Changing a Minibinder for a DUF695 Domain, One Variant at a Time

The target is a DUF695 domain-containing protein from Xanthomonadaceae, and the binder is a minibinder of 74 residues.

Target sequence: MNMMIPKPYYTLINTSIGDDPAVVVVNSALRTFKDREAFPWHLRISIDCKLLGANGMPTDEEGKALHRLEDSIANPLQVAQNALFLARITARGERILIYRVHDPEMANATLQILAAEPSPLREWDYKMERDDDWELAQPELHLLEHDPHFN

Starting binder sequence: VVVIQFDNYVLVVVVLEDDDGDEYYLVVFVFFDDDGEIIEFEFKRRRSYEELAELLREYPVDVDEFDFPFEEER

Predicted starting complex, target first:
């Protein structure tokens, strides 16, 4: 791939959605990414957490399980640089992964196989939608400059 | 596998068995714009017919077109 993808730089932001705490990890290197039109698809993966502590946050044990699941999704999804990790949101008993995608049919085919697992480690869903202007990415990118609304 | 075409989207429902022999439902939506280009993919997994029915009420789906194939209990 000839485009210049910036090396990731992760920024952790403690915030809230309504009255509930939220932890957001954003790849802030994408704030200045110049070839955004090559990744016009916004992918949101929602994972249901099982082991929760206070205020809807996962326990340390759950965090390890989530990490394994996240890697199992991310590795095949990012083959041929088809997806850029944008953000991870942990709140309200959920872990949400946000990617920007180049080839939506390749990503969808990969995700369908993974999500159809008979006995998944955790239940998860996804939604992927065309977003040429990166408008759907702005809530997370704007956290680096100001606090967009979370509900 | 059930495939249903609507004006601006396709709904696919797959019924499978897990390792314990219990049924689960995979629900795929594909949405199109007025030019016929895909603009959205959605994938949901549900563990019961009741959860499937609840999910379908949240989308622009004509429930009457689905009730008969998905109302059976096992």
């Amino acid at each position: 791939m000839n485009m210049m993808i910036p090396k990731p730089y992760y920024t952790l932001i403690n915030t809230s959605i309504g009255d509930d705490p939220a932890v957001v990890v954003v790849n802030s290197a994408l704030r200045t990414f110049k070839d955004r039109e090559a990744f016009p698809w916004h992918l949101r993966i929602s994972i249901d957490c099982k082991l929760l502590g206070a205020n809807g946050m996962p326990t340390d044990e759950e965090g390890k399980a989530l990490h394994r699941l996240e890697d199992s999704i991310a590795n095949p999804l990012q083959v041929a640089q088809n997806a850029l990790f944008l953000a991870r949101i942990t709140a309200r008993g959920e872990r949400i992964l946000i990617y920007r995608v180049h080839d939506p049919e390749m990503a969808n085919a990969t995700l369908q196989i993974l999500a159809a697992e008979p006995s998944p480690l955790r239940e998860w869903d996804y939604k992927m939608e065309r977003d040429d202007d990166w408008e759907l990415a702005q809530p997370e990118l704007h956290l680096l400059e100001h606090d967009p609304h979370f509900n | 596998v059930v495939v249903i075409q609507f004006d601006n989207y396709v709904l696919v429902v797959v019924v499978l068995e897990d390792d314990d022999g219990d049924e689960y439902y995979l629900v795929v939506f594909v949405f199109f714009d007025d030019d016929g280009e895909i603009i959205e993919f959605e994938f949901k997994r549900r563990r019961s017919y009741e959860e499937l029915a609840e999910l379908l009420r949240e989308y622009p789906v004509d429930v009457d077109e689905f009730d008969f194939p998905f109302e059976e209990e096992r």

All the structures here, and every gain, loss or absence of effect, are computational estimates, not measurements.

A change is made to the binder, which is the current lead until a variant improves on it: Y24E, I38F, F41Y and F43L together. The predicted outcome for binding is a large decline. In the lead, the binder's Tyr24 hydrogen-bonds to the backbone of the target's Ala116 and rests on Pro118, while Phe41 and Phe43 cover Trp41, Met128 and Tyr126 of the target. The variant gives no reliable pose, so its contacts cannot be compared. Putting a negative charge in place of the Tyr24 ring may contribute, but the four changes cannot be separated. The lead stays as it was.

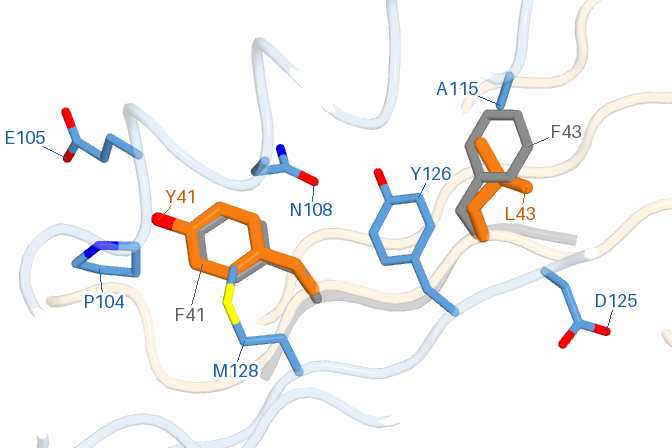
F41Y and F43L in close-up, with old side chains in gray, new ones in orange and target residues, including Asn108, Tyr126 and Met128, in blue. Throughout, dashed lines are the polar contacts of just the one model drawn; some don't hold up in repeat predictions, and the text doesn't count them.

Per the model, F43A probably does not alter affinity for the target. The binder's Phe43, on a strand paired with the target's edge, covers Gln112, Ala115 and Tyr126 of the target. Ala43 keeps the backbone pairing with Tyr126 and touches its side chain, but gives up the other two. The binder's Leu26 and Val28 now reach Ala115 and Gln112, which may make up for the smaller side chain. The lead is unchanged.

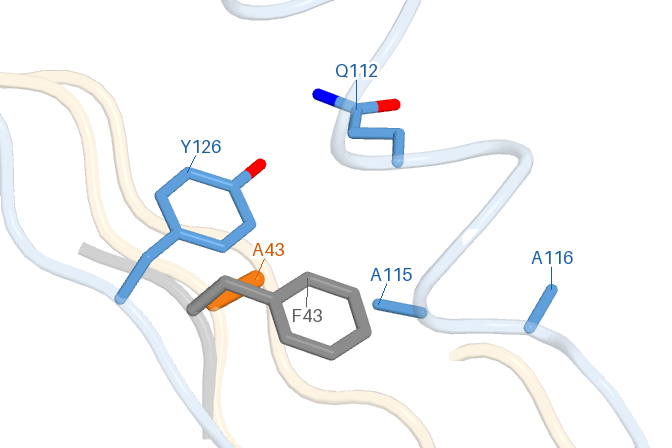
F43A in close-up, with the target's Gln112, Ala115, Ala116 and Tyr126.

According to the prediction, R45F makes the binder much worse at holding the target. The side chain of the binder's Arg45 hydrogen-bonds to the backbone of the target's Glu117 and Pro118 and forms a salt bridge with Glu123. Phe45 keeps only a packing contact with Glu123. The likely reason is charge: a phenyl ring cannot pair with an acidic residue as arginine does. The variant is set aside.

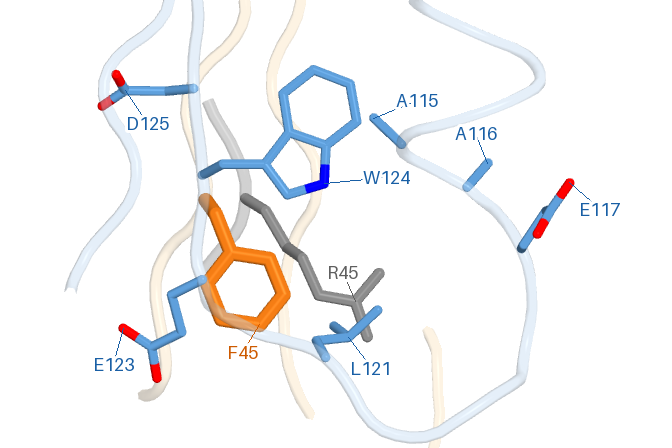
R45F in close-up, with target residues including Glu117, Glu123 and Asp125.

A change is made to the binder: I39Q, F41N, K44Y and R45M together. The predicted outcome for binding is a large decline. In the lead, the binder's Ile39 pairs through its backbone with the target's Arg130, Phe41 sits among Trp41, Pro104, Asn108 and Met128, Lys44 lies against Asp125, and Arg45 pairs with Glu123. No dependable pose emerges for the variant. Losing the aromatic ring at 41 and the charge at 45 could both hurt, but the model does not say which change matters most. The lead stands.

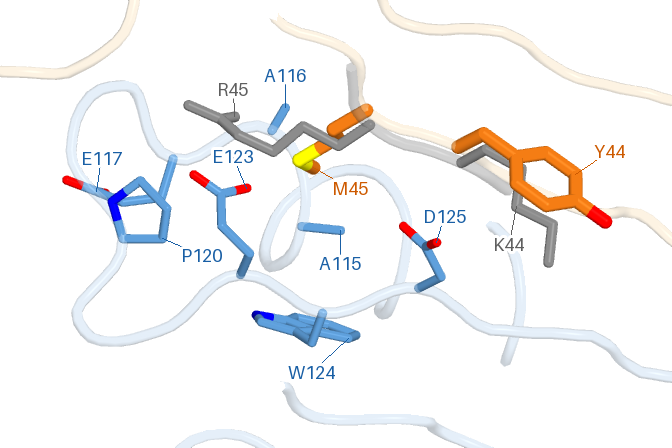
K44Y and R45M, laid onto the earlier design's pose, with target residues including Pro120, Glu123 and Asp125.

Per the model, R45N probably lowers affinity for the target. The binder's Asn45 makes no lasting contact with the target, so the salt bridge to Glu123 and the hydrogen bonds of Arg45 are gone. The neighboring Arg46 also loses its salt bridge with the target's Asp125. Asparagine is shorter than arginine and uncharged, which probably explains the loss. The lead keeps Arg45.

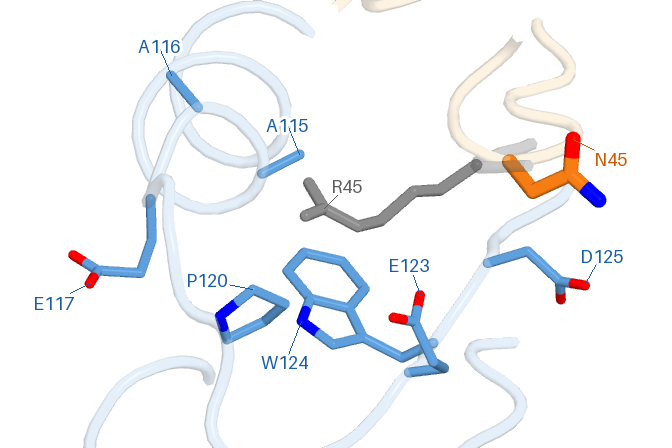
R45N in close-up, with target residues including Glu117, Glu123 and Asp125.

According to the prediction, V28L makes the binder better at holding the target. The binder's Val28, on the strand beside the one that carries Phe43, only brushes the target's Gln112. Leu28 lightly touches Asn108, Gln112 and Tyr126. The extra greasy surface may help, though contacts this faint are thin evidence. V28L is carried forward, and the design that contains it becomes the current lead.

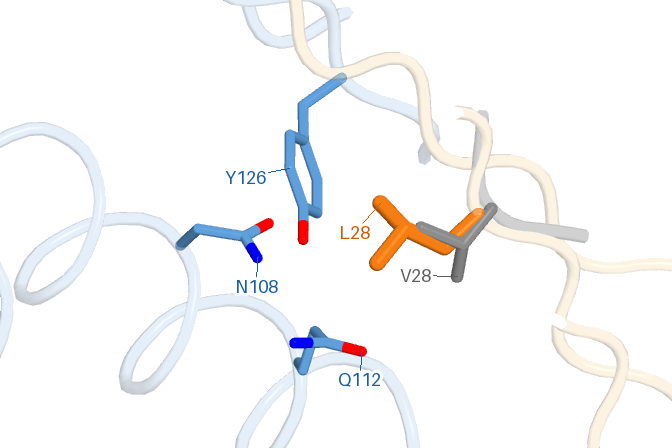
V28L in close-up, with the target's Asn108, Gln112 and Tyr126.

A change is made to the binder: E23D. The predicted outcome for binding is no change. Neither Glu23 nor Asp23 of the binder has a steady contact with the target. The two also carry the same charge and differ only slightly in length, so a neutral result is unsurprising. The lead keeps Glu23.

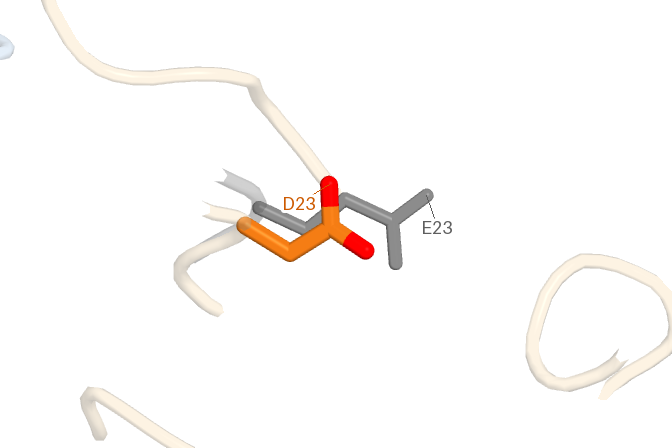
E23D in close-up, with no target residue near enough to be drawn.

Per the model, E54R probably does not alter affinity for the target. The change reverses a charge on the binder's helix, but neither side chain steadily touches the target. Distance from the interface is the likely reason that even this chemical switch has so little effect. The lead keeps Glu54.

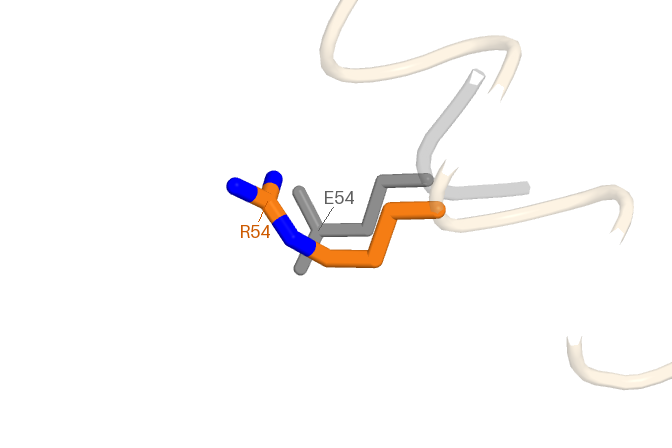
E54R in close-up, with no target residue near enough to be drawn.

According to the prediction, E40M makes the binder no better or worse at holding the target. The binder's Glu40 forms a salt bridge with the target's Lys127 but also lies close to Glu129, which has the same charge. Met40 still packs on both. Losing an attraction and a repulsion together may roughly cancel out. The lead retains Glu40.

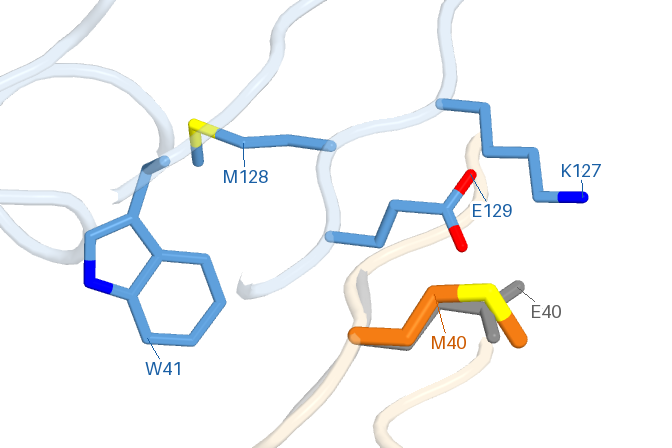
E40M in close-up, with the target's Trp41, Lys127, Met128 and Glu129.

A change is made to the binder: L16I. The predicted outcome for binding is a decline. Leucine and isoleucine are equally greasy and equal in size, and both only graze the target's Ala116. Elsewhere, the binder's Arg46 loses its salt bridge with the target's Asp125, but the contacts do not show why a change at 16 would cause this. The lead keeps Leu16.

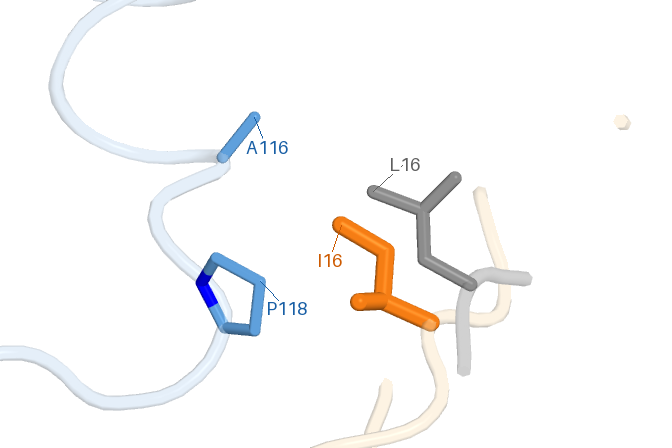
L16I in close-up, with the target's Ala116 and Pro118.

Per the model, the combination of L28G, F41Y, E42K and R45Q probably lowers affinity for the target by a large margin. The binder's Tyr41 keeps all the contacts of Phe41, and Lys42 still packs on the target's Lys127, though now with like charges together. Gly28 touches nothing steadily, and Gln45 only skims Glu123 and Trp124. The missing charge at 45 is a plausible contributor, but the four effects remain entangled. The lead does not move.

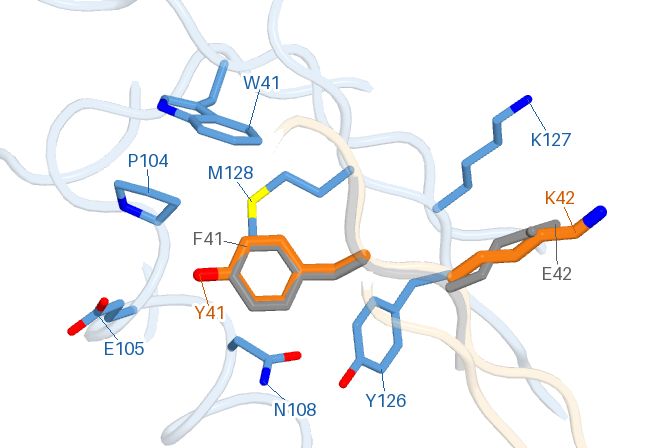
F41Y and E42K in close-up, with target residues including Trp41, Asn108, Lys127 and Met128.

According to the prediction, D19E, E40S, F43A and K44G together make the binder no better or worse at holding the target. The binder's Glu19 hydrogen-bonds to the target's Ser119, and Ser40 keeps its contact with Glu129 but not the one with Lys127. Ala43 still pairs with Tyr126, while Gly44 hardly meets Asp125. Small gains and losses may balance here, and no single change can be judged. The lead remains.

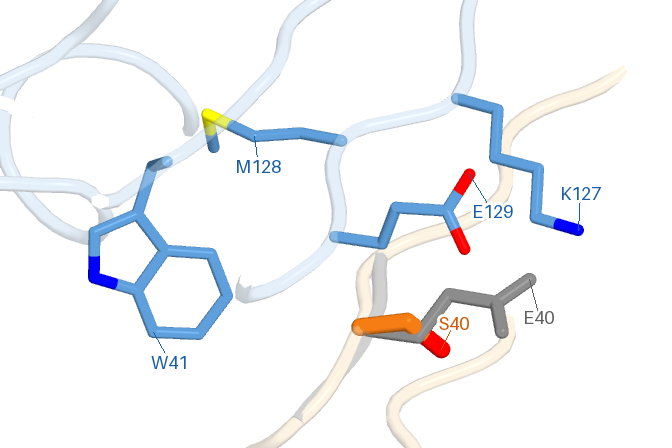
E40S in close-up, with the target's Trp41, Lys127, Met128 and Glu129.

A change is made to the binder: R45K. The predicted outcome for binding is no change. Lys45 keeps the salt bridge with the target's Glu123 and the hydrogen bonds to the backbone of Ala115 and Glu117, though it loses the one to Pro118. The retained positive charge probably explains why lysine is tolerated where phenylalanine and asparagine are not. The lead keeps Arg45.

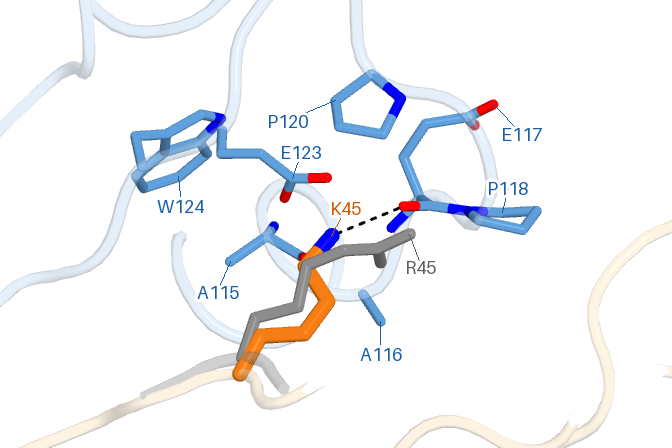
R45K in close-up, with target residues including Ala115, Glu117 and Glu123.

Per the model, R46G probably lowers affinity for the target. The binder's Arg46 forms a salt bridge with the target's Asp125, and glycine has no side chain to replace it. The neighboring Lys44 picks up a salt bridge with Asp125, yet this does not seem to compensate fully. The lead keeps Arg46.

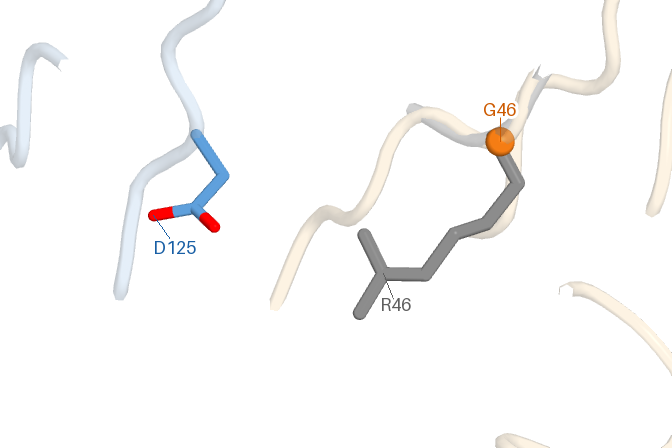
R46G in close-up, with the target's Asp125.

According to the prediction, I39F, E40Q, F43W and R45M together make the binder much worse at holding the target. The binder's Phe39, Gln40 and Trp43 all keep their main partners. Met45 still packs on the target's Pro120 and Glu123 but has no salt bridge or hydrogen bonds. The whole pose also shifts. The lost charge at 45 may matter, although the bulkier side chains at 39 and 43 cannot be ruled out. The variant goes no further.

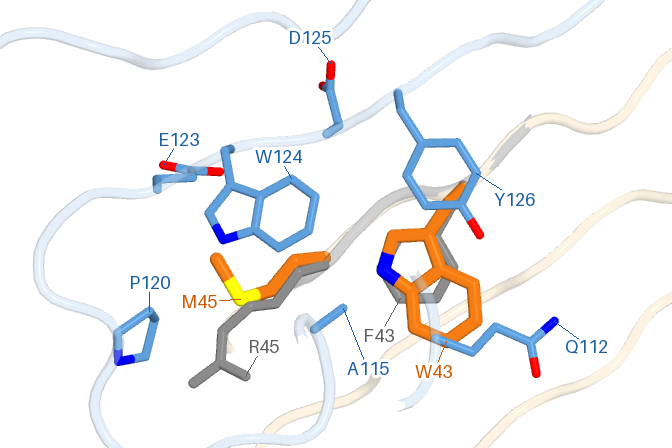
F43W and R45M in close-up, with target residues including Gln112, Glu123 and Tyr126.

A change is made to the binder: I39V, E40M, E42I and F43A together. The predicted outcome for binding is an improvement. The backbone pairing of residues 39 and 43 with the target's Arg130 and Tyr126 survives, Met40 packs on Lys127 and Glu129, and Ile42 packs on Lys127. The binder's Leu16 and Tyr24 now pack on Ala116, and Leu26 on Ala115. Closer packing around these alanines may help, but the gain belongs to the set, not to any one change. All four are carried forward.

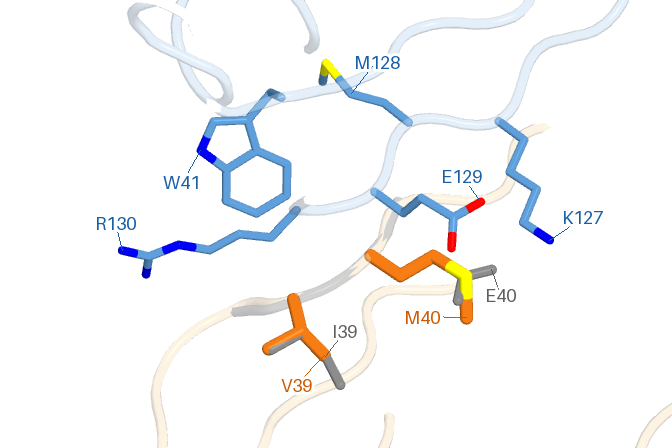
I39V and E40M in close-up, with target residues including Lys127, Glu129 and Arg130.

This last variant is the best design overall, and it is predicted to bind far better than the starting one. It carries V28L, I39V, E40M, E42I and F43A.

Final binder sequence: VVVIQFDNYVLVVVVLEDDDGDEYYLVLFVFFDDDGEIVMFIAKRRRSYEELAELLREYPVDVDEFDFPFEEER

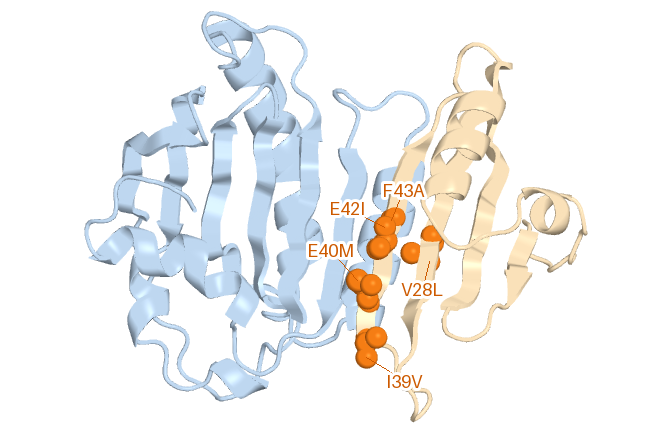
The whole final complex, with the target in pale blue, the binder in pale orange and the side chains that differ from the start as orange spheres.

What does this target want from a binder? The predictions favor a strand, residues 39 to 45, whose backbone pairs with the target's Tyr126, Met128 and Arg130. Position 45 is the clearest lesson: it needs a long, positively charged side chain to meet Glu123 and the nearby backbone. Arginine and lysine serve about equally, phenylalanine and asparagine do worse, and methionine and glutamine appear only in combinations that fail. Arginine is also favored over glycine at 46, near Asp125, though in the final design it is Lys44 that pairs with this residue.

Position 41 calls for an aromatic ring among Trp41, Pro104, Asn108 and Met128. Phenylalanine is the safe choice, since tyrosine keeps the contacts but was never tested alone. Near Ala115 and Ala116, leucine is favored over isoleucine at 16, and Tyr24 is best left alone. Leucine is favored over valine at 28. Position 43 accepts alanine, and position 40 accepts methionine in place of glutamate. Changes at 23 and 54, away from the interface, are predicted to matter little. Above all, avoid giving up the positive charge at 45.